A tyrosine stands among the valines, leucines and phenylalanines on the β-strands of the target, a DUF3298 domain-containing protein from Anaerotignum sp. A 77-residue minibinder lays two helices across this largely nonpolar surface.

Target sequence: DKDIQVYVDYDVKSETNDQVSFVLKAYNNMVSADYIYECFNVDLKDNSEITLEELLGPDYIDIVNESIKKQIAADDSGLYFDEDMGGFTTITPETKFYINEAGNPVIVF

Starting binder sequence: MSESERIKEKALEEAAAKFQRAFDEIAEELRKALKKMGISDDSREFILKLFADGFEKQGKEFLAELEKVYDEYEEED

In silico complex, binder last:
């Protein structure tokens, strides 16, 4: 039996007068090799969560899927295959994302 | 209850306590940061609620996964 270690933190990804994006990070040494994230994107004008659909419109799933698939296809620093990215099919409405300082959504897997 | 079940229950309670203490510390830091950013009282309450809800979700998932780890040890023994 090993001592259980738990680490919780947050990170503010972007902030404007009208909007804040931040993540909750959590780790424990018994079940996780890396941090587990929850993402929050807040409209400060009406205290609501911002969705990918609000950012990108009703076609957001296709837009993001095409962007991710293009990045996967282009992620070849030569002639190797990235096994960690094999198996991607689609995002869903529950897909985690934060908004960066340029105002663009960044998908968190 | 068996000794292995008592050990598992104690470990889960200890893990939950550690997770809660870590969250309480970080939540206070977030509250201070939001205030320093000039975010309104109403918006800070909303944001802290979202943070607490996210913590509750992660805590439940963490404890469920930890319970699986202990159950696997029992099967191996």
């Amino acid at each position: 039996d090993k001592d259980i270690q738990v680490y919780v933190d947050y990170d503010v990804k972007s902030e404007t007068n009208d909007q804040v994006s931040f993540v909750l990070k959590a780790y424990n040494n018994m079940v996780s090799a890396d941090y587990i994230y929850e993402c929050f994107n807040v409209d400060l004008k009406d205290n609501s969560e911002i969705t990918l659909e609000e950012l990108l419109g009703p076609d957001y799933i296709d837009i993001v899927n095409e962007s991710i698939k293009k990045q996967i296809a282009a992620d070849d620093s030569g002639l190797y295959f990235d096994e960690d990215m094999g198996g991607f099919t689609t995002i869903t409405p529950e897909t985690k994302f934060y908004i960066n300082e340029a105002g663009n959504p960044v998908i968190v897997f | 209850m068996s000794e292995s079940e008592r050990i598992k229950e104690k470990a889960l309670e200890e893990a939950a306590a550690k997770f809660q203490r870590a969250f309480d510390e970080i939540a206070e830091e977030l509250r201070k940061a939001l205030k320093k950013m000039g975010i309104s009282d109403d918006s800070r309450e909303f944001i802290l609620k979202l943070f607490a809800d996210g913590f509750e979700k992660q805590g439940k998932e963490f404890l469920a996964e930890l319970e699986k780890v202990y159950d696997e040890y029992e099967e191996e023994d």

Binder helix 1 runs past the target's Ile4, Val6, Val8 and that tyrosine, Tyr10. Helix 2 covers target Phe22, Leu24, Glu38, Phe40 and Val42 and reaches the loop bearing Met30 and Val31. Every structure described here, and every gain, loss or tie, is a computational estimate and not a measurement. Each round mutates the best design so far, called the reference, and only an improvement replaces it.

Round 1 tests F19S+F23W+F46I, which likely loses on binding by a wide margin against the starting design. Originally, binder Phe19 lies against target Val6, Val8 and Ala26, binder Phe46 against target Val42, Asn47 and Ser48, and binder Phe23 only grazes the target. The variant cannot be placed reliably, so its contacts are unknown. Removing an aromatic ring from each helix is a plausible cause, but the three mutations cannot be judged separately.

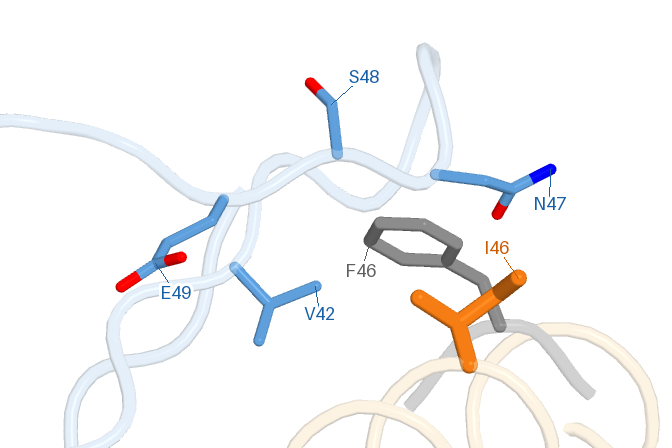
F46I near target Val42, Asn47, Ser48 and Glu49, with the old side chain in gray, the new one in orange and target residues in blue. Here and below, any dashes link polar atoms that lie close in one sampled model; the text follows the consensus of the predictions, so the two can differ.

In round 2, I7V is predicted to leave the stability of the complex about unchanged. Binder Ile7 just reaches target Asp1, and the shorter valine has no lasting contact, so there seems to be little to lose.

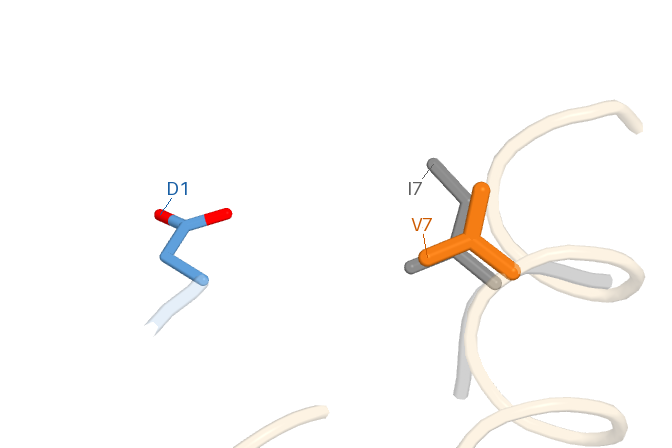
I7V beside target Asp1.

Round 3 assesses F62M, and the variant is expected to bind more strongly than the reference. Binder Phe62 touches target Val6, Asn28 and Val31. Methionine keeps only Asn28, while binder Leu66 gains contact with target Val31. A flexible chain may let the helix end settle against the target loop more easily than a rigid ring does. F62M is carried forward.

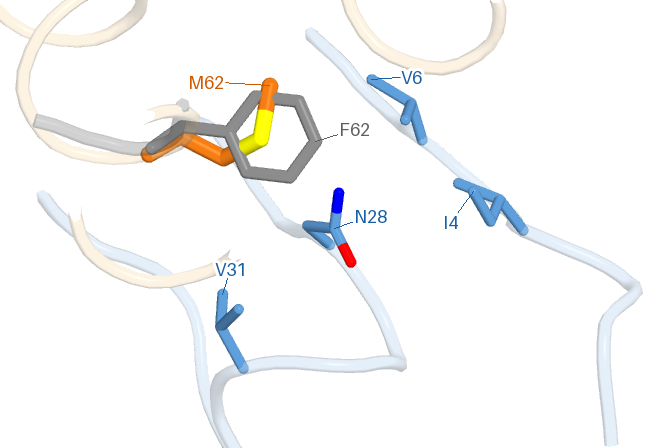
F62M with target Ile4, Val6, Asn28 and Val31.

For I26L, in round 4, the computed effect on binding is unfavorable. Both isomers rest on target Val8, Asp9 and Tyr10. Binder Phe51 loses target Tyr10, although other contacts form, including one between binder Phe55 and target Val8. Moving the side-chain branch may disturb neighboring residues, but the contacts give no clear explanation.

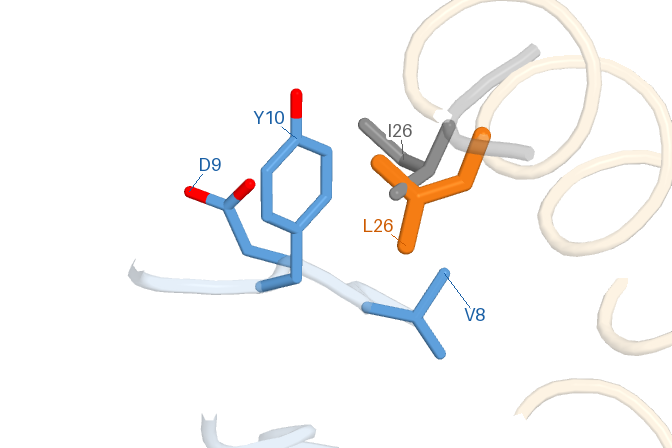
I26L against target Val8, Asp9 and Tyr10.

Against the reference, L30K in round 5 likely loses heavily on binding. Lysine still lies along target Tyr10, as leucine does, but binder Met37 parts from target Val12 and binder Ile39 from target Leu44, while helix 2 makes new contacts nearby. The probable cost is that of drawing a charged group out of water into a nonpolar patch.

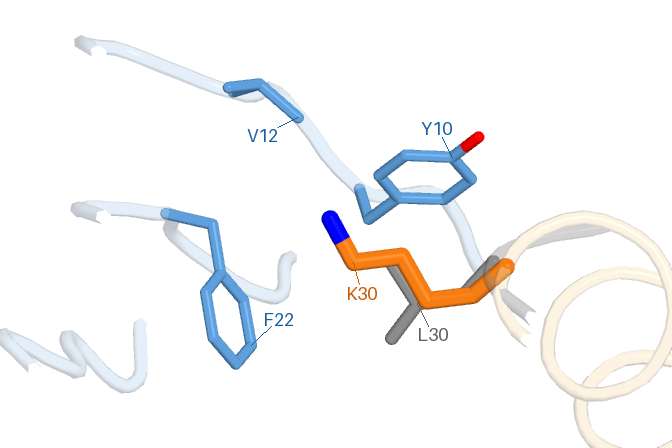
L30K with target Tyr10, Val12 and Phe22.

Round 6 brings Q58L, which is predicted to stabilize the complex. Binder Gln58 hydrogen-bonds to the backbone of target Leu24 and Ile36 and touches Leu24 and Glu38. Leucine gives up those bonds but fits among target Leu24, Ala26, Ile36, Tyr37 and Glu38, and binder Phe51 gains target Phe40. Interface hydrogen bonds largely replace bonds to water, so burying nonpolar surface may well be worth more here. Q58L joins F62M in the reference.

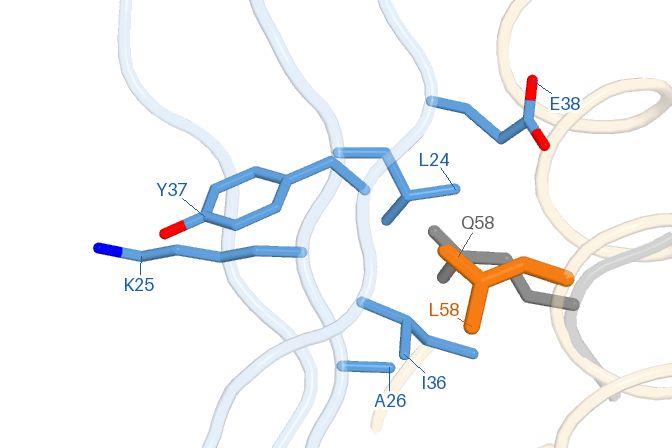
Q58L among target Leu24, Lys25, Ala26, Ile36, Tyr37 and Glu38.

Round 7 assesses I26L in this new background, and the variant is expected to bind less strongly than the reference. Leucine again keeps target Val8, Asp9 and Tyr10. Binder Phe55 gains target Val8 and Leu24, but binder Phe51 loses target Phe22 and Phe40, and binder Phe19 loses target Asn28. Both tests alter the contacts of Phe51, which suggests that a conservative mutation can act through its neighbors.

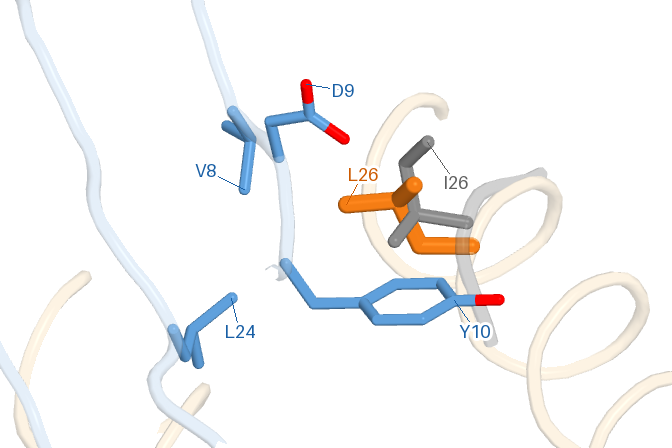
I26L with target Val8, Asp9, Tyr10 and Leu24.

In round 8, the modelled effect of L50I+F51Y+G54R on binding is unfavorable. Binder Ile50 retains target Phe40 and Glu49. Arg54, unlike the glycine it replaces, reaches well onto the target, lying against Glu38 and Phe40, hydrogen-bonding to the Cys39 backbone and forming a salt bridge with Glu49. Binder Tyr51, however, keeps target Leu24 while losing Tyr10, Phe22 and Phe40. The new polar contacts may fail to repay the lost aromatic packing, though no single mutation is isolated.

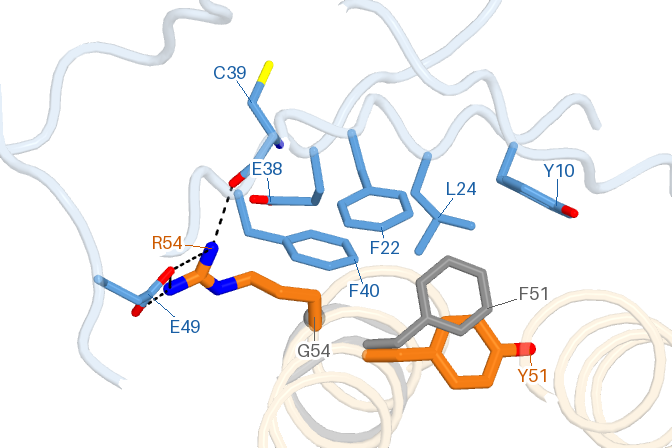
G54R and F51Y with target Tyr10, Phe22, Leu24, Glu38, Cys39, Phe40 and Glu49.

Against the reference, D42N in round 9 likely ties on binding. Aspartate and asparagine each only brush target Asn47, so the charge at this binder position appears to matter little.

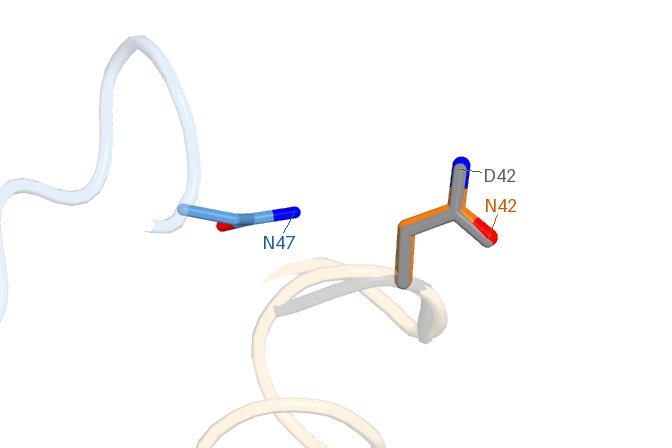
D42N beside target Asn47.

The predicted outcome of round 10, G54Y+M62T+E65L, is a less stable complex. Binder Tyr54 settles on target Leu24 and Glu38, which glycine hardly reaches, and Leu65 touches target Val31 as glutamate does. Binder Met62, which in the reference now meets target Tyr27, Asn28 and Ile36, becomes a threonine that hydrogen-bonds to Asn28 and touches Met30. On helix 1, Lys18 and Phe19 lose target Val6 and Val8 respectively. The binder may have shifted as a whole, and the loss belongs to the set.

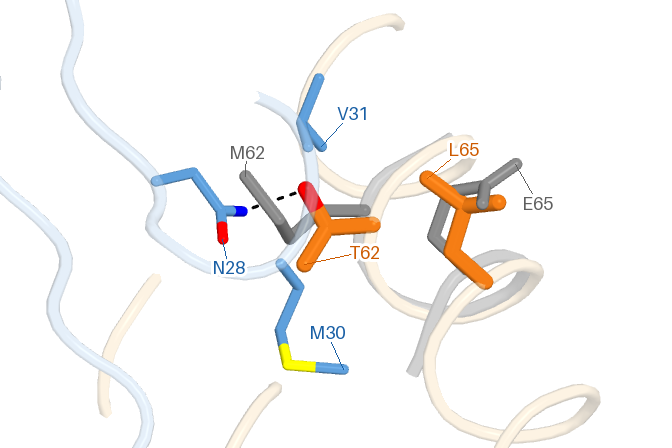
M62T and E65L near target Asn28, Met30 and Val31, with the old binder superimposed on the new pose.

Round 11 assesses L30F, and the variant is expected to bind about as strongly as the reference. Both side chains contact target Tyr10 and Phe22. Changes elsewhere seem to cancel: binder Phe19, for example, trades target Asn28 for Ala26. Set beside the lysine result, this suggests that binder position 30 needs nonpolar character but allows some range in size.

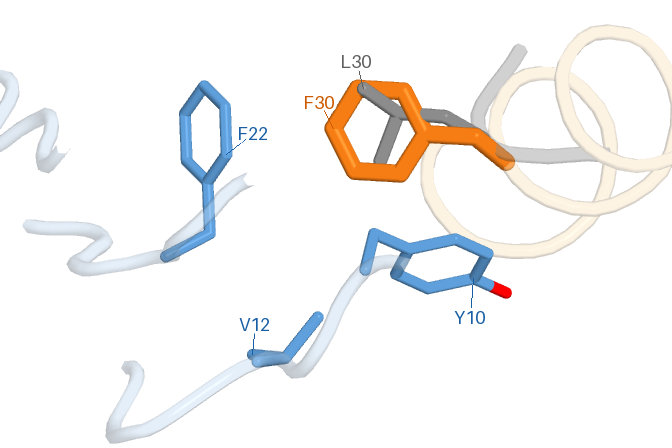
L30F with target Tyr10, Val12 and Phe22.

For K57H, in round 12, the computed effect on binding is essentially null. Binder Lys57 makes only glancing contact with target Glu38, whereas histidine hydrogen-bonds to it. Water probably serves that glutamate about as well.

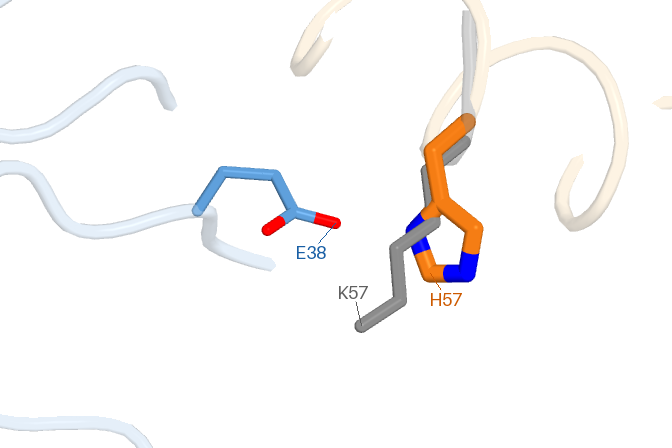
K57H beside target Glu38.

Round 13 tests K57R, which likely ties with the reference on binding. Arginine lies along target Glu38 and forms a salt bridge with it, while binder Glu61 gains contact with target Ile36 and a salt bridge to target Lys96. Exposed ion pairs often yield little once desolvation and lost mobility are paid for, which may be the case here.

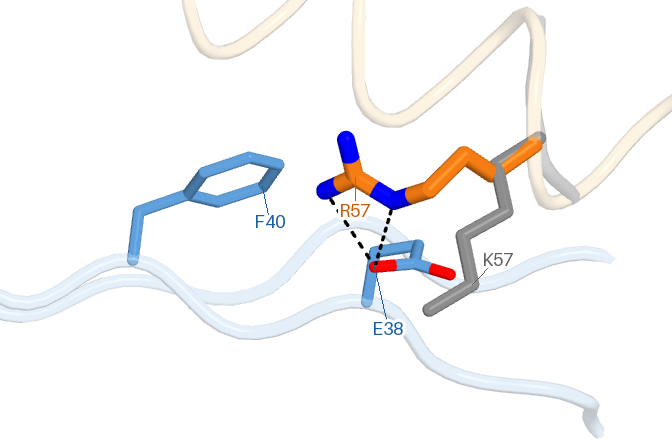
K57R with target Glu38 and Phe40.

In round 14, F55E is predicted to leave the complex about as stable as before. Binder Phe55 only skims target Val8 and Leu24, and glutamate skims Leu24 alone. In contrast to position 30, this position is only loosely engaged in the current reference, so a charge can presumably stay hydrated.

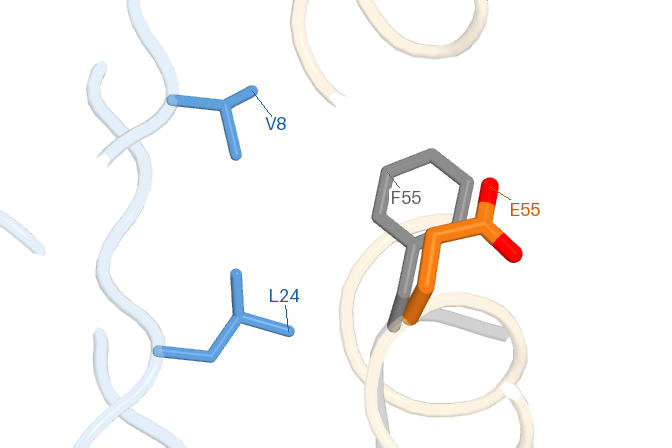
F55E near target Val8 and Leu24.

Round 15 assesses K18L+D42E+K57R, and the variant is expected to bind about as well as the reference. Binder Lys18 has a salt bridge to target Asp3, a hydrogen bond to the Ile4 backbone and contact with Val6. Leucine offers nonpolar contact with Ile4 and Val6 in their place. Binder Glu42 remains at the fringe near target Asn47, and binder Arg57 again pairs with target Glu38. The exchanges appear to balance.

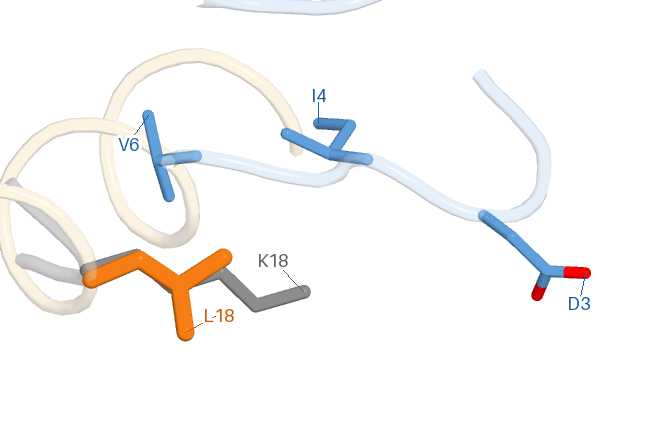
K18L with target Asp3, Ile4 and Val6.

For I26L+L30F+D42E, in round 16, the modelled effect on binding is favorable. The mutated residues keep their target partners: Val8, Asp9 and Tyr10 for Leu26, Tyr10 and Phe22 for Phe30, and a faint touch of Asn47 for Glu42. Elsewhere, binder Phe55 gains target Val8 and Leu24 and binder Glu14 gains target Ile4, while binder Phe19, Ala22 and Phe51 lose target Asn28, Val8 and Phe22 respectively.

The single mutations do not anticipate this result, since I26L alone loses and L30F alone ties. Binder positions 26 and 30 lie one helical turn apart and share target Tyr10, so their shapes may complement each other. The contacts do not establish that, however, and D42E has no test of its own. All three mutations are carried forward.

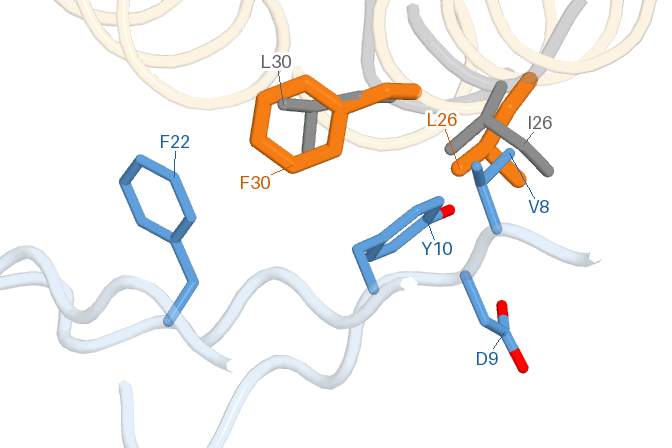
I26L and L30F against target Val8, Asp9, Tyr10 and Phe22.

Against this new reference, E29V in round 17 likely ties on binding. Neither side chain does more than graze target Tyr10, although binder Ala22 regains target Val8. A nonpolar residue seems to add little when it scarcely reaches the surface.

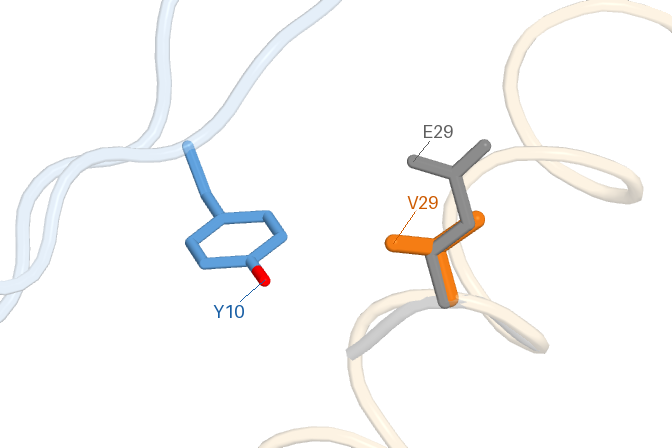
E29V beside target Tyr10.

Round 18 brings L26V, which is predicted to destabilize the complex. Valine keeps target Val8 and Asp9 but falls short of Tyr10. Binder Phe55 loses target Val8 and Leu24, and binder Leu58 loses target Ala26, despite some gains elsewhere. Isoleucine and leucine both reach the tyrosine, so valine is probably too small.

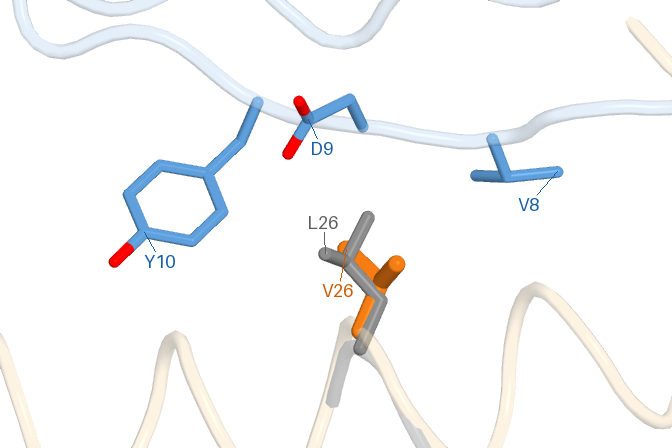
L26V with target Val8, Asp9 and Tyr10.

Round 19 assesses E14A, and the variant is expected to bind about as strongly as the reference. Binder Glu14 leans on target Ile4, whereas alanine makes no persistent contact. This interaction at the edge of the site appears dispensable.

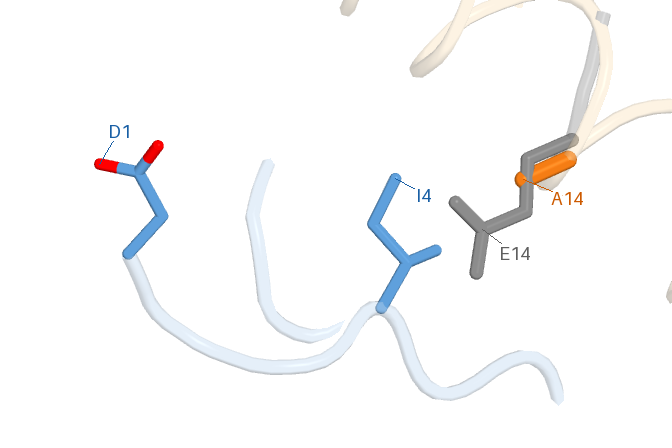
E14A near target Asp1 and Ile4.

The best design overall is that of round 16. It carries I26L+L30F+D42E+Q58L+F62M, has a confidently modelled interface, and is predicted to bind far better than the starting design.

Final binder sequence: MSESERIKEKALEEAAAKFQRAFDELAEEFRKALKKMGISDESREFILKLFADGFEKLGKEMLAELEKVYDEYEEED

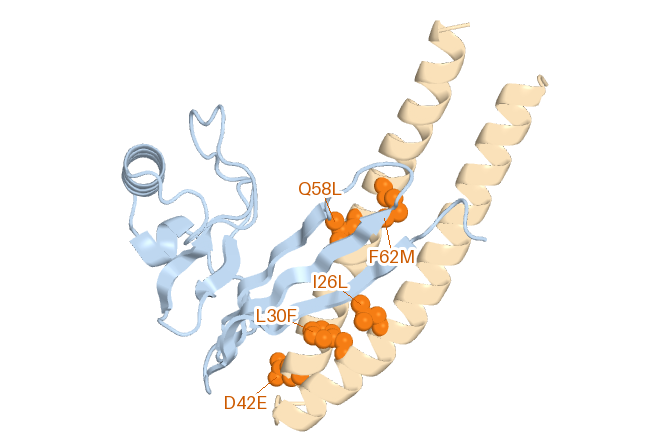
The whole final complex, with the target in pale blue, the binder in pale orange and the side chains that differ from the start as orange spheres.

For this target, the predictions favor a binder that covers the strands with well-fitted nonpolar side chains. Around target Tyr10, they favor leucine at binder position 26 together with phenylalanine at 30, as tested alongside Glu42; when position 30 is leucine, isoleucine is the better choice at 26. They favor leucine over glutamine at binder position 58, between target Leu24 and Ile36, and methionine over phenylalanine at 62, beside target Asn28. Binder Phe19, Phe46, Ile47, Leu50, Phe51, Phe55 and Leu66 supply much of the remaining nonpolar surface, although most are not tested individually.

The predictions disfavor lysine at binder position 30 and a side chain as short as valine at 26. They also disfavor the combinations that replace Phe19 and Phe46, or that enlarge Gly54 while replacing Phe51 or Met62. The mutations tried singly at peripheral binder positions 7, 14, 29 and 42 change little, as do added polar contacts from position 57 to target Glu38. Predicted binding here responds more to the fit of nonpolar side chains than to extra hydrogen bonds or salt bridges.